# Design review: a minibinder against CowN

The target is the N(2)-fixation sustaining protein CowN from Cereibacter sphaeroides.

Target sequence: MNDQTPDRYVTFLGLDCDAKADRLMDMLAVRIQEDDSRWVGYFRQKLAEKERMATDNLHFVGSQINSLYSYFEELEDADALDLLWHLEHNCC

Starting binder sequence: SMEEQIERIYGLMKDPETLIDAAYLLRRLAKRYAGVNREALEKIIKIYLAILEKAKGVESKEVYDNVIRQLGFIKPIIEKALQ

Predicted complex (target, then binder):
């Protein structure tokens, strides 16, 4: 069975979830391009793993939730943290 | 199917670097199946405990912390289904 079952598409909030995950991933990409900390190596390794597994952005956000909170908290990126909170509570 | 998802989870558990993916997929599995019947719930509990045990051997702090956080999301789903 394909894990693309309809559950992800049936709510109004579910229609937003993939778009919100895409936006968070864009925000992450911008930040790691500008960064020279250990987080760059960590997230680049996990993004490579994501490509090999062919997992989508919502999977990445959900599985990496602790690392994403830690990173954006260090950056004091309130917009990313707010988006991450909504993803955690409504999507993941 | 549930069995196909379980097979995928066990495959991801073989590599410490992908244990966080296994834990997240277990969270999705639990959300879908924990309330269906006791057989499904028992399978979810078995995998939960297996992931918890494997987490003890993880050297990466980030992988460990992500796994533990996912197990923290799964535990109340299991507890609700046991009521």
């Amino acid at each position: 069975m394909n894990d693309q079952t309809p559950d992800r598409y049936v709510t109004f909030l579910g229609l937003d979830c993939d778009a919100k995950a895409d936006r968070l991933m864009d925000m992450l990409a911008v930040r790691i391009q500008e960064d020279d900390s250990r987080w760059v190596g960590y997230f680049r390794q996990k993004l490579a793993e994501k490509e090999r597994m062919a997992t989508d952005n919502l999977h990445f956000v959900g599985s990496q939730i602790n690392s994403l909170y830690s990173y954006f908290e260090e950056l004091e990126d309130a917009d990313a943290l707010d988006l991450l909170w909504h993803l955690e509570h409504n999507c993941c | 199917s549930m069995e196909e998802q379980i097979e995928r989870i066990y495959g991801l558990m073989k590599d410490p670097e992908t244990l966080i993916d296994a834990a997240y997929l277990l969270r999705r599995l639990a959300k879908r199946y924990a309330g269906v019947n006791r057989e499904a719930l028992e399978k979810i509990i078995k995998i939960y405990l297996a992931i918890l045990e494997k987490a003890k051997g993880v050297e990466s702090k980030e992988v460990y912390d992500n796994v533990i956080r996912q197990l923290g999301f799964i535990k109340p789903i299991i507890e609700k289904a046991l009521q």

Every structure and outcome described here is a computed prediction, not an experimental measurement.

## Helices 2 and 4 and the binder's N-terminal end

Variant 1, tyrosine 24 to serine with asparagine 66 to threonine, is predicted to be highly detrimental to binding. In the starting binder, Tyr24 on helix 2 rests against target His59, Gly62 and Ser63. Binder Asn66 on helix 4 hydrogen-bonds to target Tyr42, Ser67 and the backbone from Ile65 to Ser67. The shorter replacements may not reach these partners, and the variant cannot be placed reliably. The start remains the working design.

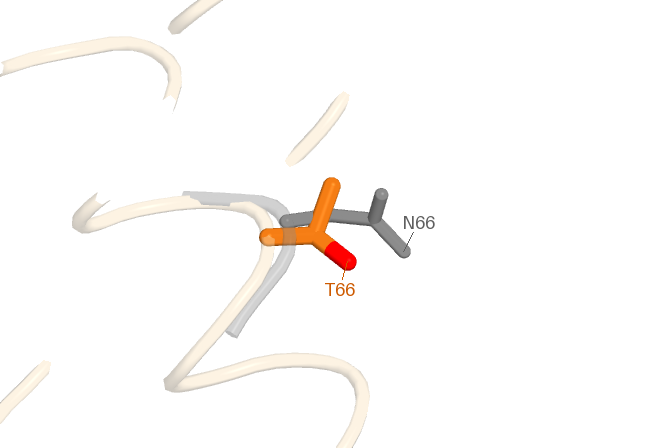
Asparagine 66 to threonine, with the old binder overlaid on the new pose, the old side chain gray and the new orange; target residues, blue in close-ups, are too distant to draw. Dashes in these pictures mark polar contacts in a single prediction; a bond that most other predictions lack is treated as absent in the text.

Introducing serine 1 to valine and arginine 27 to isoleucine in variant 2 greatly weakens predicted binding. Binder Ser1 has no steady partner, whereas Arg27 on helix 2 hydrogen-bonds to the backbone of target Cys92. Isoleucine's side chain cannot donate that bond, which may explain why no dependable pose emerges.

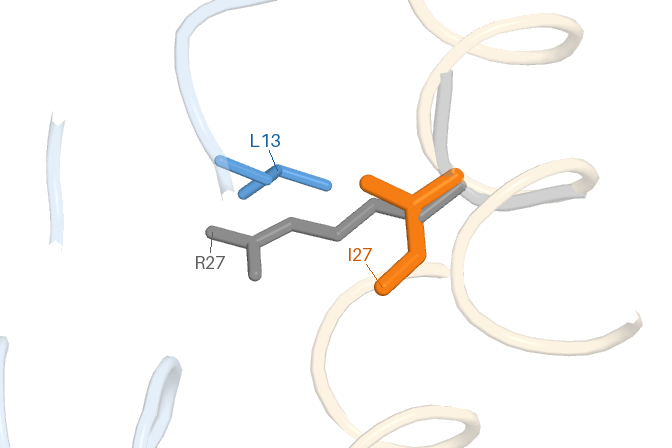
Arginine 27 to isoleucine, with the old binder overlaid on the new pose and target Leu13 drawn.

Variant 3, glutamate 4 to lysine with arginine 28 to threonine, is expected to bind far more loosely than the working design. Its placement is uncertain, yet neither binder Glu4 on helix 1 nor Arg28 on helix 2 has a steady target contact to lose. The contacts do not explain this result.

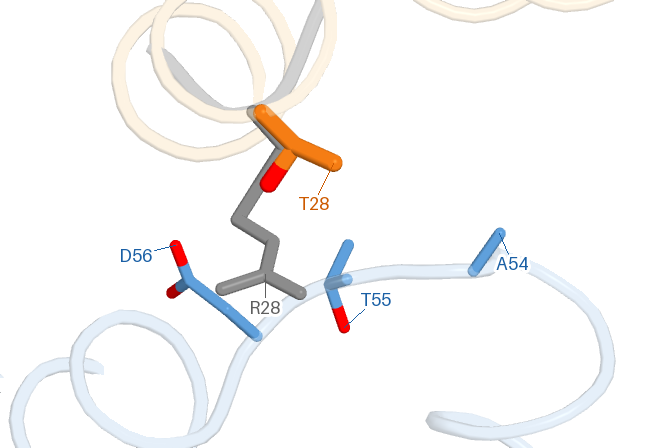
Arginine 28 to threonine, with the old binder overlaid on the new pose near target Ala54, Thr55 and Asp56.

In variant 4, isoleucine 20 to arginine and glutamate 62 to isoleucine are predicted to harm binding severely. Binder Ile20 only grazes the target, but Glu62 on helix 4 forms a salt bridge with target Arg38 and lies against Trp39 and Tyr42. Either losing that charge pair or adding a long cation at position 20 could account for the unresolved pose.

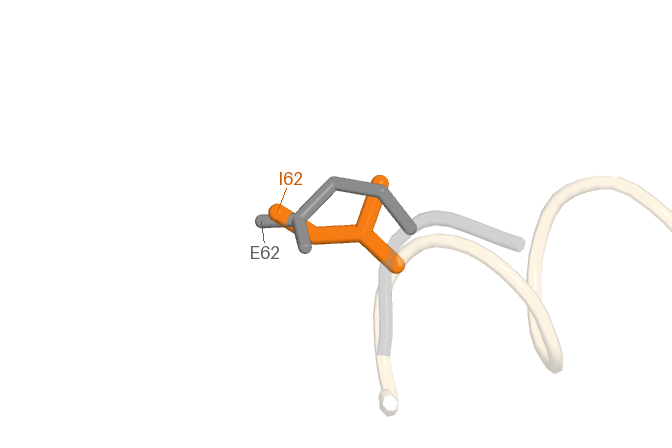
Glutamate 62 to isoleucine, with the old binder overlaid on the new pose and no target residue in range.

## Around target Gly62 and Cys92

With tyrosine 24 to phenylalanine and glutamine 70 to leucine, variant 5 shows weaker modelled binding. Binder Phe24 keeps the tyrosine's partners. On helix 4, Leu70 touches target Ser63 but cannot make glutamine's hydrogen bond to the Gly62 backbone. Binder Glu17 also loses its salt bridge to target Lys46, Arg27 its packing against Cys92, and binder Asn66 its bond to Tyr42.

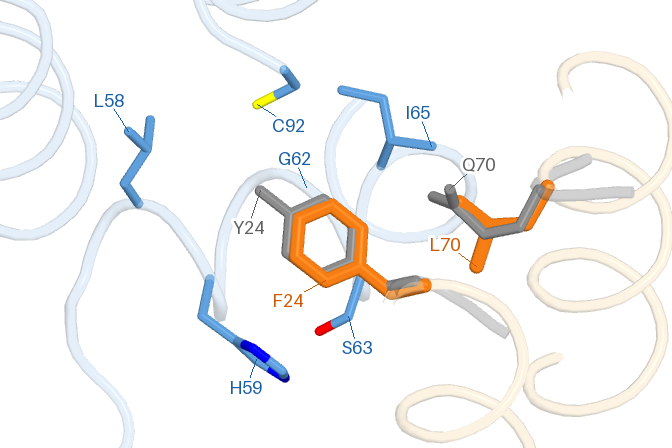
Tyrosine 24 to phenylalanine and glutamine 70 to leucine, with target His59, Gly62, Ser63 and Cys92.

Variant 6 combines glutamate 17 to aspartate, arginine 27 to valine and glutamine 70 to threonine, and is predicted to be a much looser binder. The original residues hydrogen-bond to target Gln45, Cys92 and Gly62, respectively. Every replacement is shorter, but without a trustworthy pose none can be singled out.

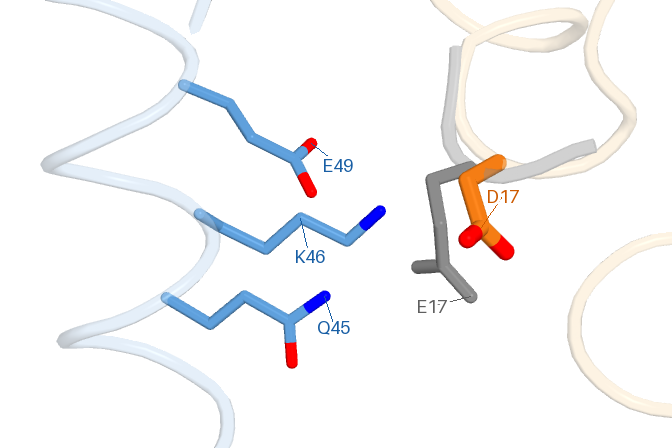
Glutamate 17 to aspartate, with target Gln45, Lys46 and Glu49.

Applied together in variant 7, tyrosine 24 to asparagine, glutamate 62 to isoleucine and aspartate 65 to threonine are predicted to be very damaging. The binder finds no settled position. Its Asp65 only brushes target Asn66, so the likelier costs are the ring against target His59 and the charge opposite Arg38.

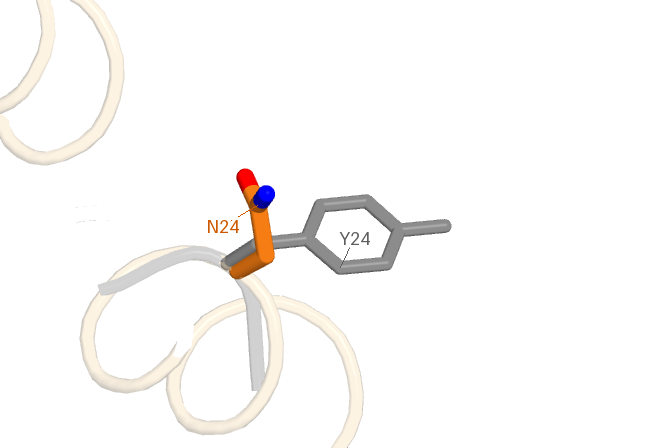
Tyrosine 24 to asparagine, with the old binder overlaid on the new pose and no target residue nearby.

When variant 8 introduces glutamate 4 to tyrosine, arginine 27 to serine and lysine 31 to phenylalanine, computed binding falls sharply. Binder Arg27 and Lys31 on helix 2 both hydrogen-bond to the backbone of Cys92, the last residue of the target sequence. Long cations plausibly suit this chain end, and removing them may be why the pose is indeterminate.

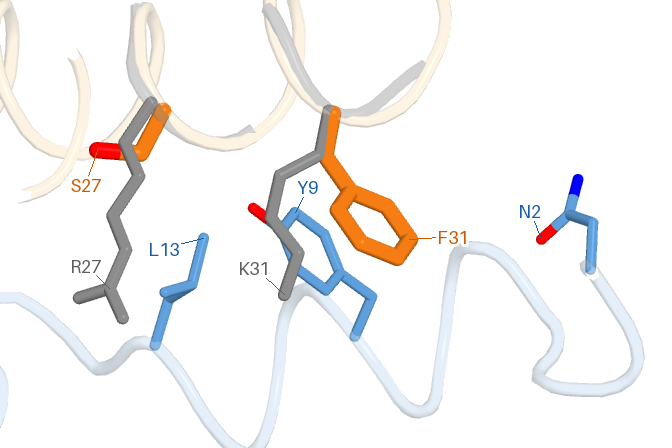
Arginine 27 to serine and lysine 31 to phenylalanine, with the old binder overlaid on the new pose near target Asn2, Tyr9 and Leu13.

Variant 9, tyrosine 24 to phenylalanine alone, is expected to bind more loosely than the working design. The ring still meets target His59, Gly62 and Ser63, and binder Arg28 gains a hydrogen bond and packing with target Tyr9. These contacts do not show why removing the hydroxyl is costly here.

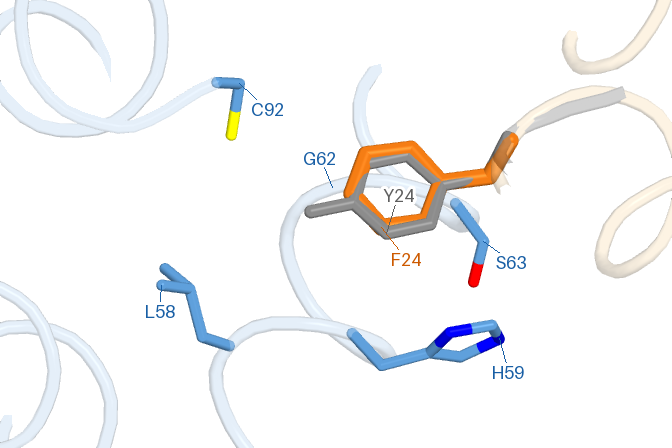
Tyrosine 24 to phenylalanine, with target Leu58, His59, Gly62, Ser63 and Cys92.

In variant 10, tyrosine 24 to tryptophan, glutamine 70 to asparagine and phenylalanine 73 to glutamate are predicted to be strongly detrimental. No reliable complex forms in the model. Binder Phe73 on helix 4 lies against target Ile65 and Glu88, so a glutamate there may be repelled. Tryptophan may also be too bulky beside target Gly62.

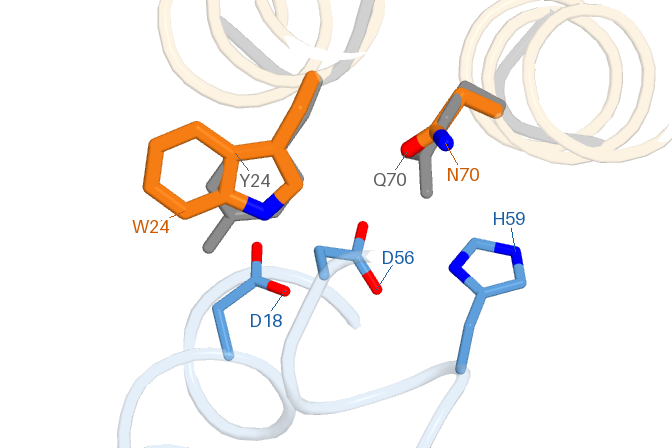
Tyrosine 24 to tryptophan and glutamine 70 to asparagine, with the old binder overlaid on the new pose near target Asp18, Asp56 and His59.

## The first turns of helix 4

Introducing valine 63 to tyrosine in variant 11 greatly weakens predicted binding. Binder Val63 makes only glancing contact with target Lys46, yet the variant has no well-defined pose. The site may lack room for a large ring.

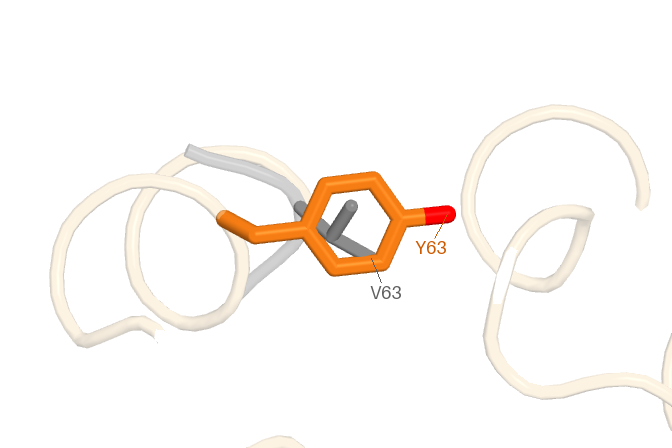
Valine 63 to tyrosine, with the old binder overlaid on the new pose and no target residue in range.

Variant 12, asparagine 66 to threonine alone, is expected to bind far more loosely. The amide of binder Asn66 can both donate and accept hydrogen bonds around target Tyr42 and Ser67, a network that short, branched threonine probably cannot reproduce. The pose is again uncertain, and this substitution could by itself account for variant 1.

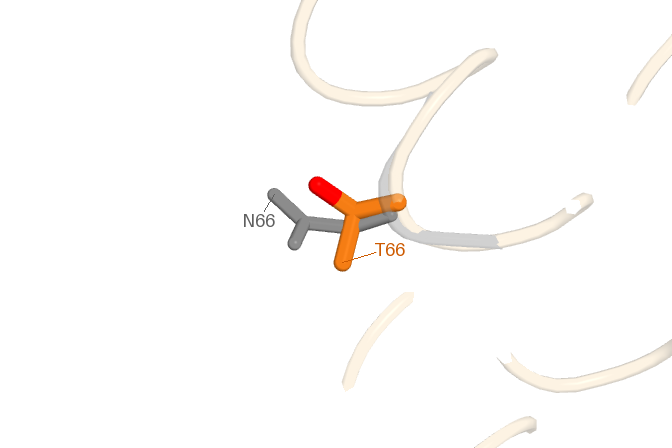
Asparagine 66 to threonine, with the old binder overlaid on the new pose and no target residue nearby.

## The loop before helix 2

In variant 13, glutamate 17 to aspartate is predicted to benefit binding. This binder loop residue gives up its salt bridge to target Lys46 and its hydrogen bond to Gln45, keeps a backbone bond to Lys46, and stays near the like-charged Glu49. The shorter side chain might ease repulsion, but the contacts offer no clear explanation. This becomes the working design.

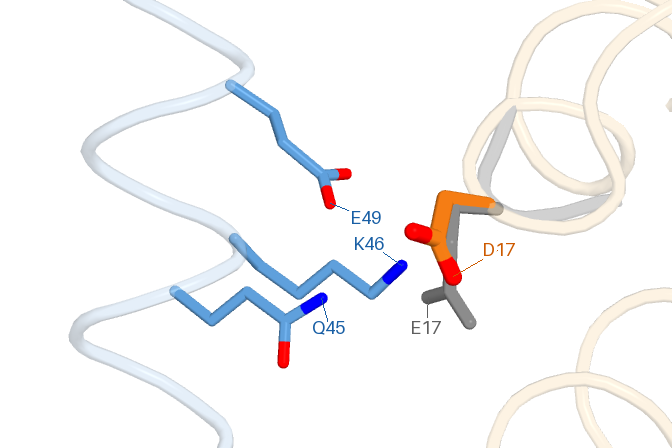
Glutamate 17 to aspartate, with target Gln45, Lys46 and Glu49.

## Along target Ser63, Asn66 and Glu88

Adding isoleucine 20 to alanine, tyrosine 24 to phenylalanine and aspartate 65 to leucine in variant 14 improves modelled binding. Binder Ala20 eases off target Ser63, Phe24 additionally reaches target Cys92, and Leu65 settles against target Asn66. Elsewhere, binder Leu12 meets target Met53, Asp21 hydrogen-bonds to Ser63, and Arg69 forms a salt bridge with Glu88. Since Phe24 alone is unfavorable in variant 9, the surrounding substitutions may let the helices seat differently. All three carry forward.

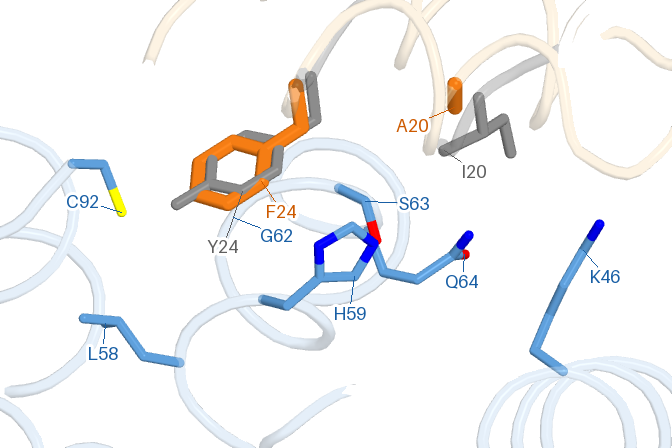
Tyrosine 24 to phenylalanine and isoleucine 20 to alanine, with target Lys46, His59, Gly62, Ser63 and Cys92.

Variant 15, with arginine 8 to tryptophan, arginine 27 to leucine and arginine 69 to lysine, is predicted to be far looser than the working design. It cannot be positioned with confidence. Binder Arg8 has no steady partner to lose, but Leu27 cannot replace the hydrogen bond to target Cys92. Lys69 keeps the charge yet may not span target Asn66 and Glu88 as arginine does.

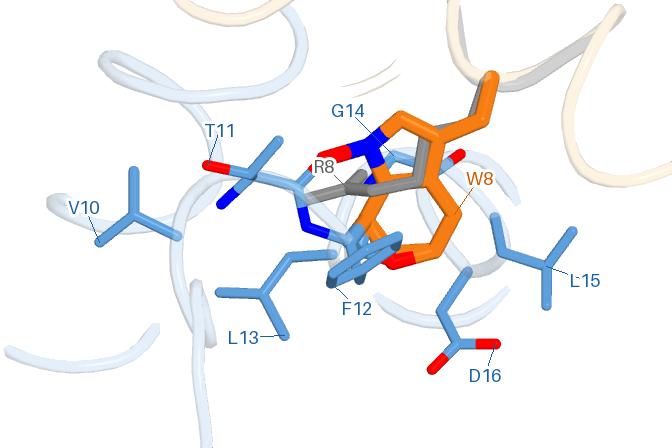
Arginine 8 to tryptophan, with the old binder overlaid on the new pose near target Val10 through Asp16.

In variant 16, alanine 20 to aspartate, leucine 25 to tyrosine and arginine 69 to tryptophan are predicted to be neutral for binding. Binder Asp20 gains a salt bridge to target Lys46 and a hydrogen bond to Gln64, while Tyr25 keeps leucine's contact with His59. Binder Trp69 still covers target Ile65, Asn66 and Tyr69 but forfeits arginine's polar bonds, and some contacts with target Gln45 and Cys92 lapse. Gains and losses may cancel, and the working design stands.

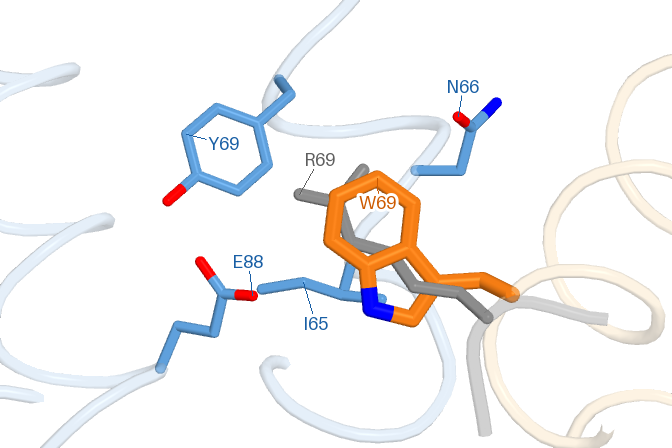
Arginine 69 to tryptophan, with target Ile65, Asn66, Tyr69 and Glu88.

When variant 17 introduces glutamine 70 to asparagine and phenylalanine 73 to lysine, predicted binding improves. Binder Asn70 preserves the bond to the target Gly62 backbone, and Lys73 adds a salt bridge to target Glu88 while still lying against it. An intermittent bond from binder Asp17 to target Gln45 drops out. Charge pairing is a plausible cause, though neither substitution is tested alone. Both join the working design.

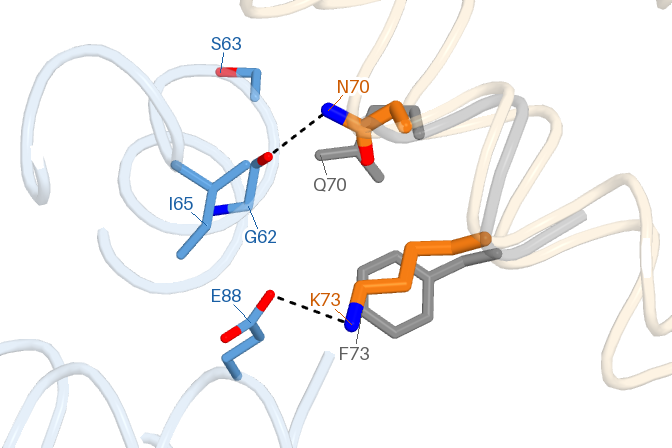
Glutamine 70 to asparagine and phenylalanine 73 to lysine, with target Gly62, Ser63, Ile65 and Glu88.

Variant 18, phenylalanine 24 to histidine, is expected to bind on par with the working design. The smaller ring still covers target His59, Gly62 and Ser63, which may suffice, but no longer reaches Cys92. Binder Asp17 regains its bond to target Gln45, while binder Asp21 loses packing against His59 and Lys31 its bond to Cys92. Phe24 stays.

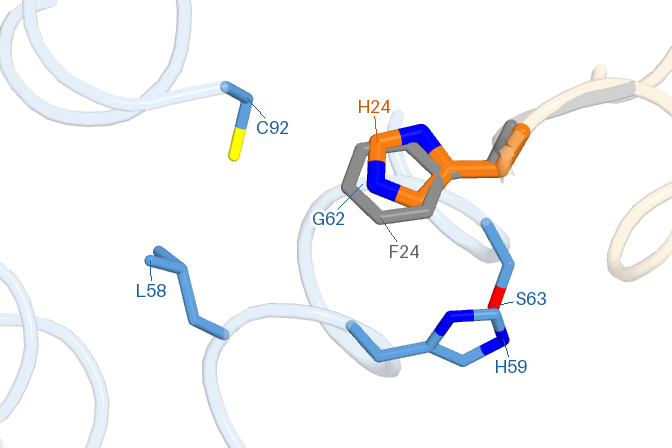
Phenylalanine 24 to histidine, with target Leu58, His59, Gly62, Ser63 and Cys92.

## The whole interface

Variant 17 is the best design overall, with a confidently modelled interface and far better predicted binding than the start. It carries Asp17, Ala20, Phe24, Leu65, Asn70 and Lys73.

Final binder sequence: SMEEQIERIYGLMKDPDTLADAAFLLRRLAKRYAGVNREALEKIIKIYLAILEKAKGVESKEVYLNVIRNLGKIKPIIEKALQ

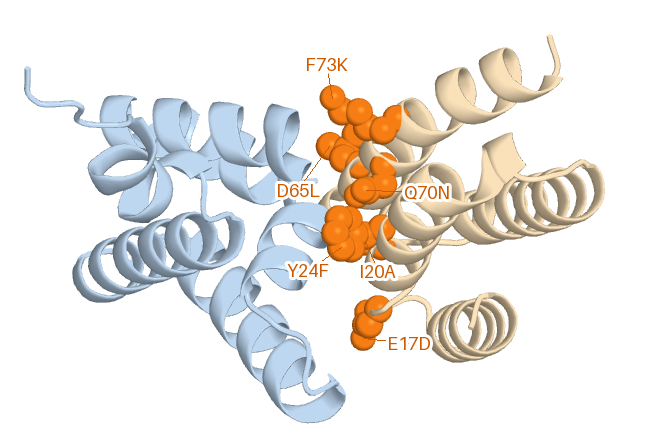
The final complex, with the target pale blue, the binder pale orange and side chains that differ from the start as orange spheres.

The predictions favor an interface carried by binder helices 2 and 4. On helix 4, the clearest preference is asparagine at 66, bonded to target Tyr42 and the stretch from Gln64 to Ser67. Combined substitutions more tentatively support an acid at 62 opposite target Arg38, leucine at 65, an amide at 70 for the target Gly62 backbone, and lysine at 73 opposite target Glu88. Binder position 69 appears to suit a large side chain over target Ile65 and Tyr69.

On helix 2, they favor a single aromatic ring at 24, with the best choice depending on its surroundings, and long cationic donors at 27 and 31 toward target Cys92. Short side chains appear to suit position 20, and aspartate is preferred to glutamate at loop position 17. Binder Asp21 bonds to target His59 and Ser63 but is never varied.

The predictions argue most directly against threonine at binder position 66 and tyrosine at 63. They also disfavor every variant that replaces Arg27 or Glu62, removes the ring at 24, or puts an acid at 73, although each of those changes appears only alongside others.